Residue replacements in a 69-residue minibinder against an Arc family DNA-binding protein from Pseudomonas

The target is an Arc family DNA-binding protein from Pseudomonas, possibly shown here as one domain of the full protein.

Target sequence: MNDRHAISPYPVRMPHELREQLEESARKGSRSLHAEIISRLTDSFTPRTLDDFTLAKAAELDRDIARLSIEGSRYSKAMESLLKRARAAADAVEEEKINREMFELAEAFGKLEREKFQKMMQREMLDN

Starting minibinder sequence: DNKAIIALKKKIKSLEKDLDFIDEFLKKIAAGKSSAEQAEQALKALKKVENEQLAFVKKMLAEAEKKAR

This is the structural model for those sequences.
């Protein structure tokens, strides 16, 4: 891409106080008002400090843990349903089918719970 | 922080419920069949990770309760 062409302006109304703060900041940094605004907006899309990076990581882990908890609730309900069928099973054919279903459920739930535990430990380490 | 304590207590209750389901199924499972053995091994592995999570969450709860005093 050729960046030599000027980008057309986009007019933005600013509260008076905000404009004064930006003008003062620009003056202290020996920058134009334009450069100050672009710099601040550009920085807002990129973490600039370790604290910002840590906050982003924590939010990602929190979302993942919440998602895995919702999925885990579905596995817990499925396990309860299988247990009800096991209580009512009258023959070995039904028992064998229930055992196969429980194996698949416990395998998937176990993998999910291990992933969740790893993320929980990582999340706790960020608070220390 | 009461909100954090409530959330941790809910996680503990959920894990305890899962462990009760696992323990009940393990008592019912017939020994000696391949499908039963596979289910037993998978449930024991699940039980292990659930117990690890339970211990971890109980530690977090104790720390949260200490800070709230």
């Amino acid at each position: 891409m050729n960046d030599r062409h000027a980008i057309s302006p986009y007019p933005v109304r600013m509260p008076h106080e905000l404009r004064e703060q930006l003008e003062e900041s620009a003056r202290k940094g020996s920058r134009s008002l334009h450069a100050e605004i672009i710099s601040r907006l550009t920085d807002s899309f990129t973490p600039r400090t370790l604290d910002d990076f840590t906050l982003a990581k924590a939010a990602e882990l929190d979302r993942d843990i919440a998602r895995l908890s919702i999925e885990g609730s579905r596995y817990s309900k499925a396990m309860e349903s299988l247990l009800k069928r096991a209580r009512a099973a009258a023959d070995a054919v039904e028992e064998e089918k229930i055992n196969r279903e429980m194996f698949e459920l416990a395998e998937a739930f176990g993998k999910l719970e291990r992933e969740k535990f790893q993320k929980m430990m990582q999340r706790e380490m960020l608070d220390n | 922080d009461n909100k954090a304590i409530i959330a941790l207590k809910k996680k503990i209750k959920s894990l305890e419920k899962d462990l009760d389901f696992i323990d009940e199924f393990l008592k019912k499972i017939a020994a000696g069949k391949s499908s039963a053995e596979q289910a037993e091994q998978a449930l024991k592995a699940l039980k292990k990770v659930e117990n690890e999570q339970l211990a971890f969450v109980k530690k977090m709860l104790a720390e949260a309760e200490k800070k709230a005093r």

The structures and binding effects reported here, plausible as they may be, are computed predictions and not measurements.

1. The first round tested the replacement Gln53 to Arg in helix 2 of the binder. Predicted binding was much weaker than for the starting design, which therefore remained the current lead. In that design, the Gln53 side chain hydrogen-bonded to both the side chain and the backbone of target Glu113, and it also lay against target Phe117. With Arg53 the model did not settle on a reliable placement of the binder, so no new contacts can be described. A longer, charged side chain may have fitted poorly beside Phe117, but this is only an inference, since a positive charge near Glu113 might have been expected to help.

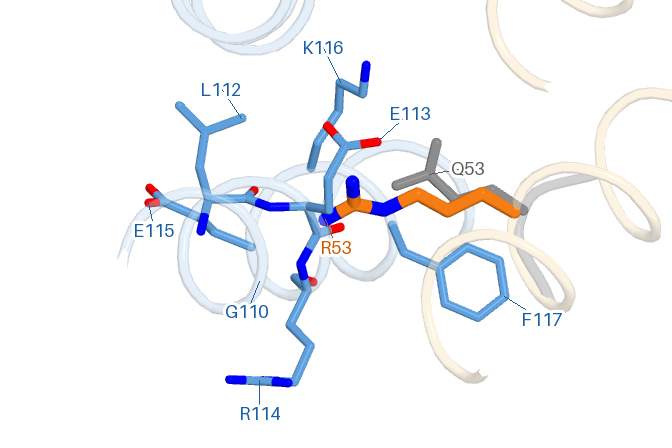
Close-up of Gln53 to Arg, with the variant laid onto the earlier design's pose: the old side chain is gray, the new one orange, and target residues including Glu113, Arg114 and Phe117 are blue. Here and below, any dashes link polar atoms that lie close in one sampled model; the discussion ignores those that don't recur across predictions.

2. In round 2 the replacement was Val49 to Glu, one helical turn before Gln53. It was expected to reduce affinity by a large margin, and the current lead was unchanged. Val49 had rested against target Glu113 and Arg114, offering a small nonpolar surface to the longer side chains of two charged residues. No trustworthy pose was obtained for the Glu49 variant. One possible reason is repulsion between the new negative charge and Glu113, although Arg114, which carries the opposite charge, lies close by as well.

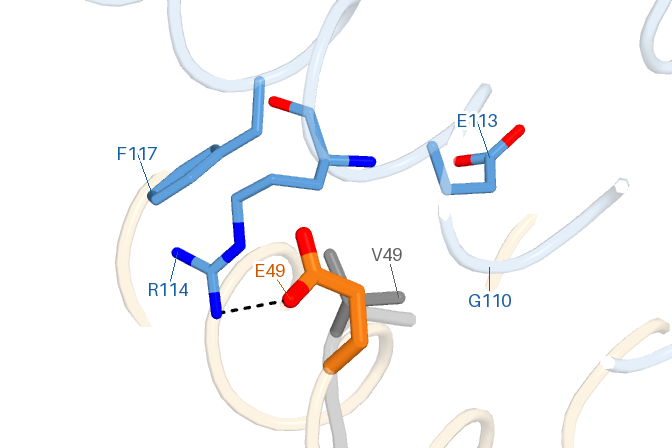
Close-up of Val49 to Glu, with target residues Gly110, Glu113, Arg114 and Phe117.

3. Round 3 turned to helix 1 with the replacement Phe25 to Asn. Here too the predicted binding was much weaker than that of the current lead, which was retained. Phe25 had been in contact with target Leu83, Ala86, Ile98 and Met102, a group made up entirely of nonpolar side chains. The variant could not be placed on the target with confidence. Asn is smaller than Phe and polar, so it probably could not replace the nonpolar contact that the aromatic ring had supplied.

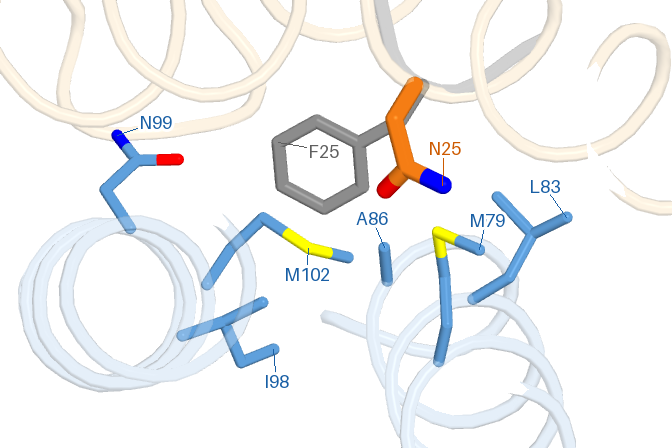
Close-up of Phe25 to Asn, with the variant laid onto the earlier design's pose, and target residues including Leu83, Ala86, Ile98 and Met102.

4. The replacement in round 4 was Ala36 to Ile, in the loop joining the two helices. A large loss of affinity was expected, and the current lead stood. Ala36 had made only slight contact with target Asn99, so little direct interaction was at stake. Even so, the model found no dependable pose with Ile36. The added bulk may have been hard to accommodate where the loop meets the target, but the contacts alone do not explain so large an effect.

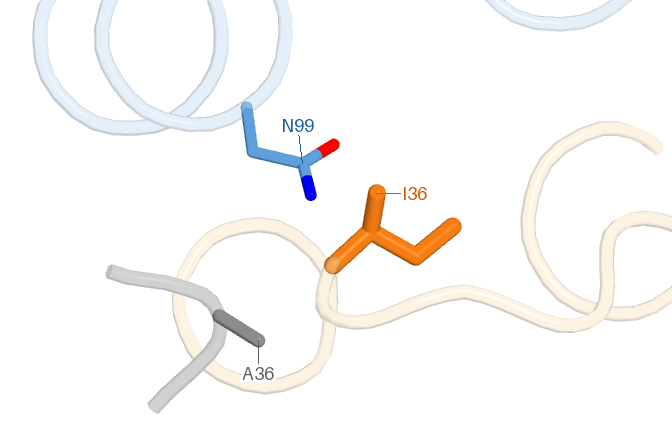
Close-up of Ala36 to Ile, with target residue Asn99.

5. Round 5 returned to position 25 with the replacement Phe25 to Tyr. Predicted binding was much stronger, and the Tyr25 variant became the current lead. The new side chain kept its contacts with target Leu83, Ile98 and Met102, gave up the one with Ala86, and formed a hydrogen bond to target Asn99. Elsewhere, binder Glu52 gained a salt bridge with target Arg114, while binder Ser35 lost its hydrogen bond to target Glu96. The likeliest reading is that Tyr preserves the aromatic ring that suits this nonpolar patch and adds a hydroxyl group that can satisfy the polar Asn99 at its edge.

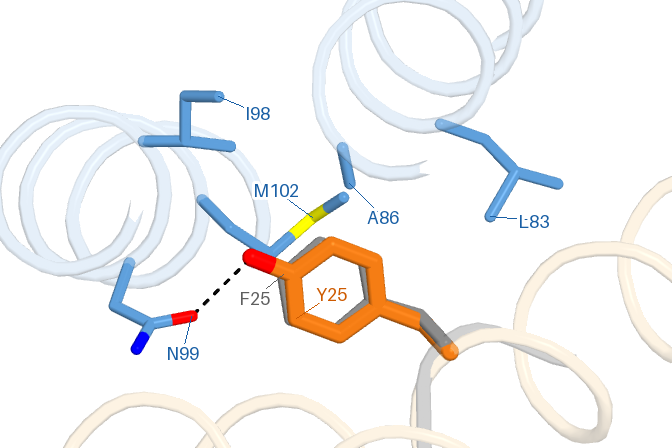
Close-up of Phe25 to Tyr, with target residues Leu83, Ala86, Ile98, Asn99 and Met102.

6. Round 6 examined the loop again, with the replacement Ser34 to Phe. Relative to the Tyr25 design, predicted binding was much weaker, and the replacement was not carried forward. In the current lead, Ser34 formed a hydrogen bond with target Asn99, the same residue that Tyr25 engages. The Phe34 variant yielded no pose that could be relied on. Phe has no side-chain group able to form that hydrogen bond and is far larger than Ser; either difference could have contributed, and the result does not separate them.

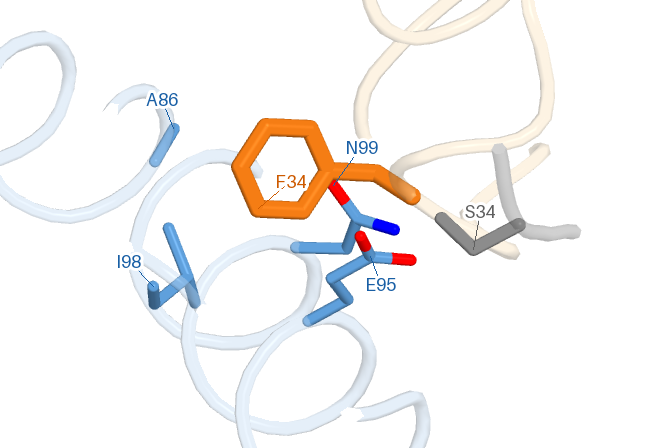
Close-up of Ser34 to Phe, with the variant laid onto the earlier design's pose, and target residues Ala86, Glu95, Ile98 and Asn99.

7. The replacement in round 7 was Tyr25 to Leu. It was expected to reduce affinity severely, so Tyr25 stayed in the current lead. Before the change, Tyr25 was in contact with target Leu83, Ile98 and Met102 and hydrogen-bonded to Asn99. Afterwards the binder had no confidently predicted position. Leu is nonpolar, as most of this patch is, but it lacks both the aromatic ring and the hydroxyl group. Nonpolar character by itself therefore seems insufficient at position 25.

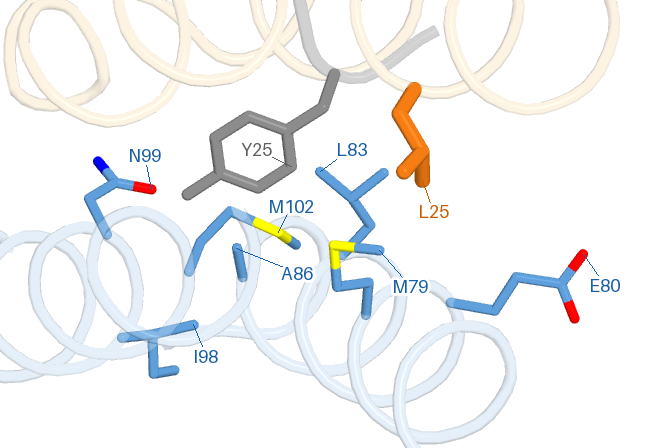
Close-up of Tyr25 to Leu, with target residues including Leu83, Ala86, Ile98, Asn99 and Met102.

8. In round 8, Lys28 to Ile was tested near the end of helix 1. Predicted binding was stronger, by a clear but not dramatic step, and Ile28 joined Tyr25 in the current lead. Both the old and the new side chain lay against target Ala86, so the list of direct contacts at this position did not change. Two contacts elsewhere were in fact lost: binder Phe21 with target Leu83, and the salt bridge between binder Glu52 and target Arg114. The gain is thus not explained by counting contacts. A nonpolar side chain may simply be a better match for Ala86 than a charged one.

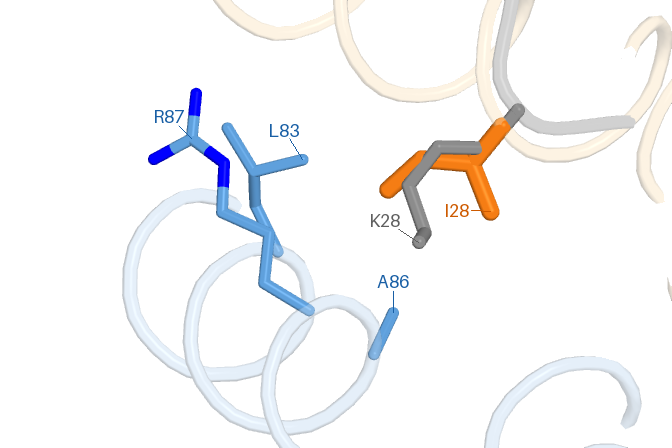
Close-up of Lys28 to Ile, with target residues Leu83, Ala86 and Arg87.

9. Round 9 tested Glu24 to Asp, also in helix 1. Predicted binding was essentially unchanged, and the current lead kept Glu24. Both side chains touched target Leu83 and formed a salt bridge with target Arg87. In the variant, binder Phe21 regained its contact with Leu83 and binder Glu52 its salt bridge with Arg114, yet neither brought a predicted benefit. The shorter Asp carries the same negative charge, which probably accounts for its being tolerated opposite Arg87.

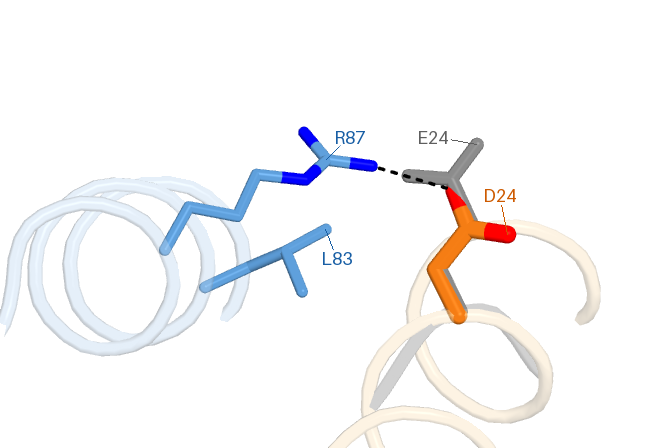
Close-up of Glu24 to Asp, with target residues Leu83 and Arg87.

10. Position 53 was revisited in round 10 with the replacement Gln53 to Asn. No real change in affinity was expected, and Gln53 was retained. The shorter Asn lost both hydrogen bonds to target Glu113 but still lay against target Phe117. Small shifts accompanied the change: binder Ile28 reached target Arg87, Ala39 reached Asn99, and Leu46 exchanged Glu113 for Ala106. The hydrogen bonds to Glu113 therefore do not appear essential to the prediction, perhaps because the contact with Phe117 was preserved.

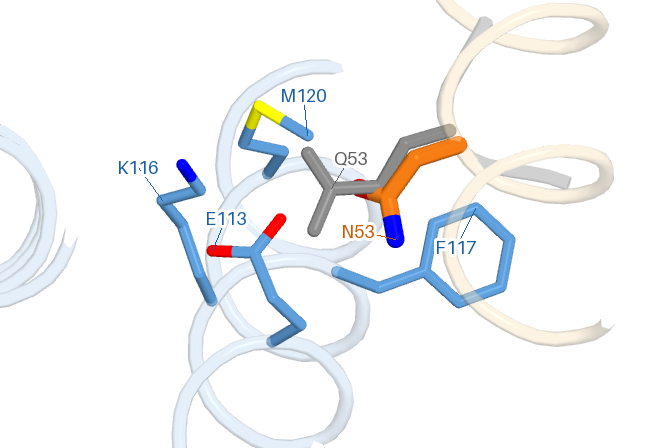
Close-up of Gln53 to Asn, with target residues Glu113, Lys116, Phe117 and Met120.

11. For round 11 the replacement was Glu50 to Ser in helix 2. It left predicted binding about where it was, and the current lead was not altered. Glu50 had lain against target Glu113 despite the two sharing a negative charge. Ser50 made no lasting contact with the target, and binder Ala36 lost its contact with target Asn99. Removing the like charge may have been offset by the loss of packing, which would leave little net effect.

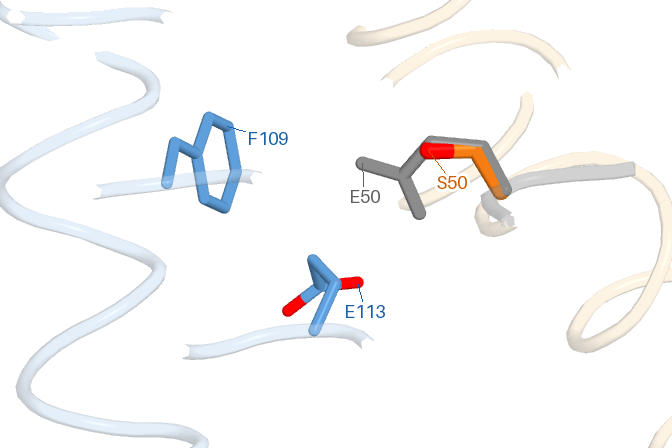
Close-up of Glu50 to Ser, with target residues Phe109 and Glu113.

12. Round 12 introduced Gln38 to Glu, at the start of helix 2. The predicted affinity was practically the same, so the current lead continued with Gln38. Both side chains rested against target Phe103, and no other contact was reported to change. Gln and Glu are nearly equal in size, which may be why the contact survived; the added negative charge had no evident effect.

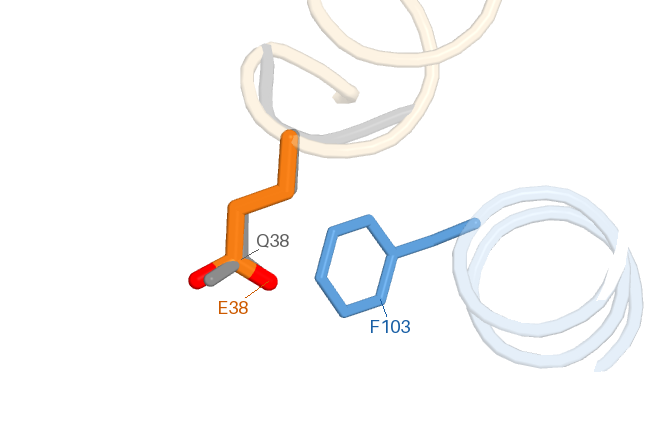
Close-up of Gln38 to Glu, with target residue Phe103.

13. In round 13, Phe21 to Arg was tried in helix 1. Despite the marked change in chemistry, predicted binding was neither stronger nor weaker to any meaningful degree, and Phe21 was kept. Phe21 had lain against target Met79 and Glu80. Arg21 gave up Met79, gained contact with Leu83 and formed a salt bridge with Glu80. The new attraction between opposite charges may have compensated for the lost aromatic contact with Met79.

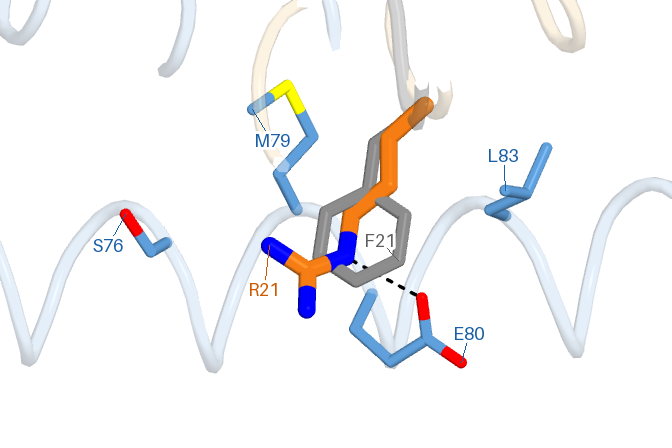
Close-up of Phe21 to Arg, with target residues Ser76, Met79, Glu80 and Leu83.

14. The replacement in round 14 was Val57 to Ala, in helix 2. Its predicted effect on affinity was negligible, and the current lead was maintained. Val57 had only grazed target Met120, and Ala57 had no persistent contact with the target at all. Elsewhere, binder Ile28 gained contact with target Arg87, while binder Glu50 lost its contact with Glu113. With so little interaction at position 57 to begin with, a smaller side chain probably had little to lose.

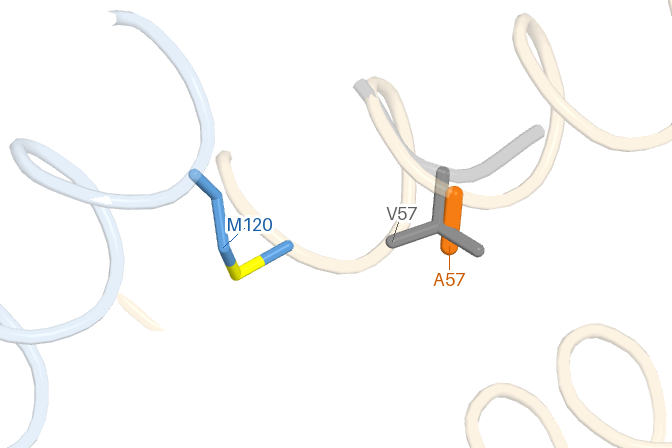
Close-up of Val57 to Ala, with target residue Met120.

15. Round 15 took up position 21 once more, this time with Phe21 to Leu. Predicted binding again held level, and the current lead retained Phe21. Leu21 preserved the contacts with target Met79 and Glu80. Nearby, binder Lys17 gained a salt bridge with Glu80, whereas binder Asp18 lost its contact with Met79. A nonpolar side chain without a ring thus appears adequate here, in contrast to position 25.

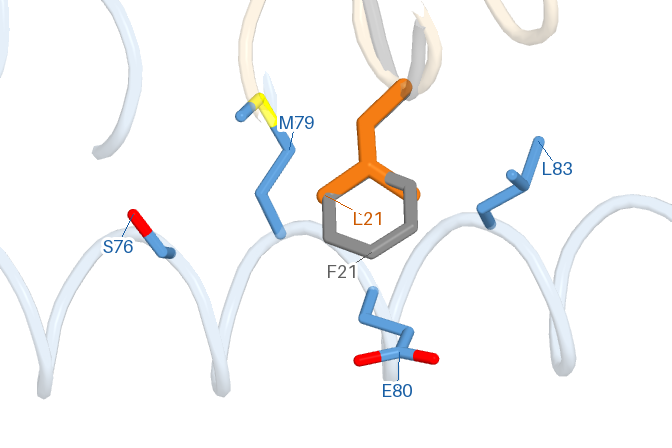
Close-up of Phe21 to Leu, with target residues Ser76, Met79, Glu80 and Leu83.

16. Lys17 to Arg was the replacement in round 16, near the middle of helix 1. No appreciable difference in affinity was predicted, and Lys17 remained in place. Neither side chain held a steady contact with the target in these models, and the only reported shift was the loss of contact between binder Leu46 and target Glu113. Because the positive charge was conserved and the position was not engaged, a neutral result is unsurprising.

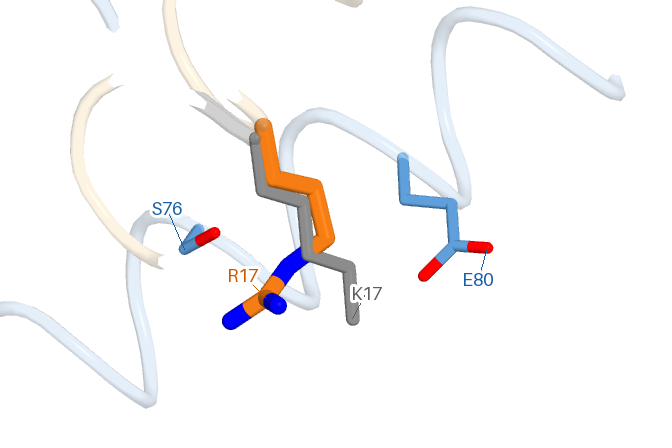
Close-up of Lys17 to Arg, with target residues Ser76 and Glu80.

17. Round 17 tested Ala39 to Ser in helix 2. The variant was predicted to bind about as well as the current lead, which was left as it was. Ala39 and Ser39 both lay against target Phe103, with no other contact altered. The two residues are similarly small, and the extra hydroxyl group formed no hydrogen bond with the target in the model.

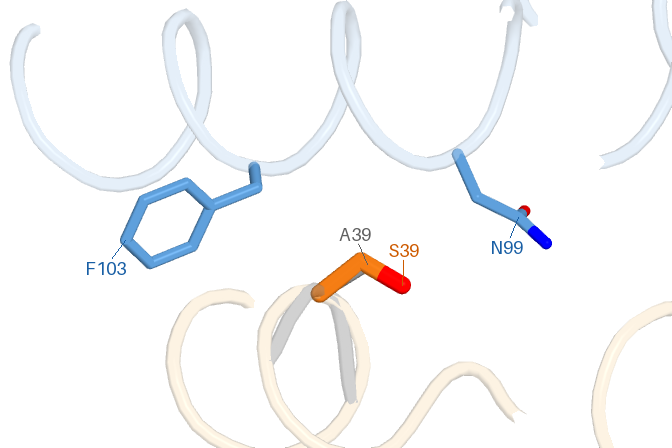
Close-up of Ala39 to Ser, with target residues Asn99 and Phe103.

18. Round 18 addressed the loop with Lys33 to His. Predicted affinity stayed level, and the current lead went forward without the replacement. Lys33 had no lasting contact with the target, and His33 made only a marginal one with target Glu95. So slight an interaction would not be expected to shift binding much.

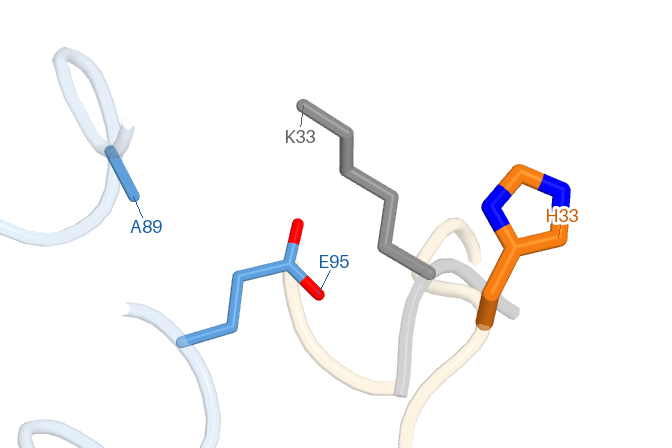
Close-up of Lys33 to His, with target residues Ala89 and Glu95.

19. In round 19 the replacement was Leu43 to Tyr, in helix 2. Predicted binding was comparable to that of the current lead, which was not displaced. Tyr43 kept the contacts of Leu43 with target Met102 and Ala106, and its side chain added a hydrogen bond to the backbone of Met102. Binder Phe21 also gained contact with Leu83, Leu46 with Ala106, and Ser34 a hydrogen bond to Glu95. Against this, Tyr25 lost its contacts with Ala86 and Ile98, and Ala36 its contact with Asn99. These losses may have cancelled the gains.

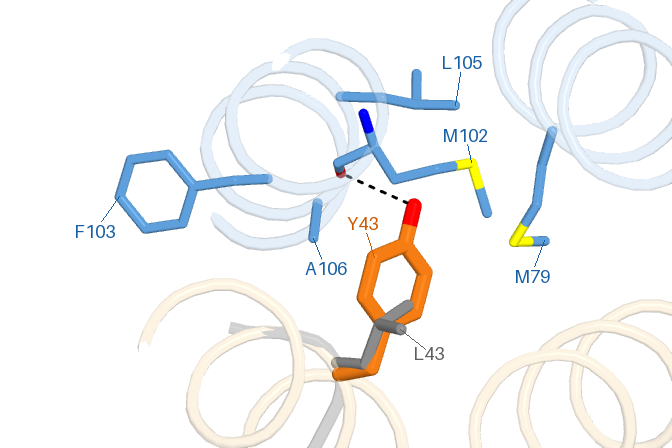
Close-up of Leu43 to Tyr, with target residues including Met79, Met102, Phe103 and Ala106.

The best design overall was the lead established in round 8, which differs from the starting sequence by Phe25 to Tyr and Lys28 to Ile. Its predicted binding is much stronger than that of the starting design, and its interface was modelled with confidence.

Final minibinder sequence: DNKAIIALKKKIKSLEKDLDFIDEYLKIIAAGKSSAEQAEQALKALKKVENEQLAFVKKMLAEAEKKAR

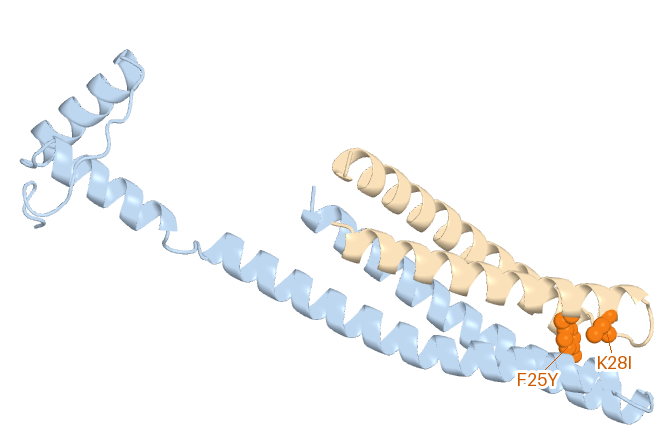
The whole final complex, with the target in pale blue, the binder in pale orange, and the side chains that differ from the starting design shown as orange spheres.

Taken together, the predictions favor a binder whose first helix places an aromatic side chain bearing a hydroxyl group at position 25, against target Leu83, Ala86, Ile98 and Met102 and within hydrogen-bonding reach of Asn99. Tyr was the best of the four residues modelled there; Phe, Leu and Asn were all much weaker. At position 28, beside Ala86, nonpolar Ile was favored over charged Lys, though the contacts do not show why.

In the loop, the predictions favor keeping residues 34 and 36 small, since Phe and Ile respectively were strongly disfavored near Asn99. In helix 2, Val49 is best left nonpolar beside Glu113 and Arg114, Glu having been the only alternative tried. Position 53 accepted Gln or Asn next to Phe117 but not Arg.

Other positions were more forgiving. Position 21 accepted Phe, Leu or Arg near Met79 and Glu80, and position 24 accepted either acidic residue opposite Arg87. The single replacements tested at positions 17, 33, 38, 39, 43, 50 and 57 were neutral. Added hydrogen bonds or salt bridges did not reliably strengthen predicted binding, so a new polar contact is best judged by what is lost elsewhere. Asp18, Ile22, Ala42, Leu46 and Phe56 also touch the target in the final model, but none was varied, and their importance remains open.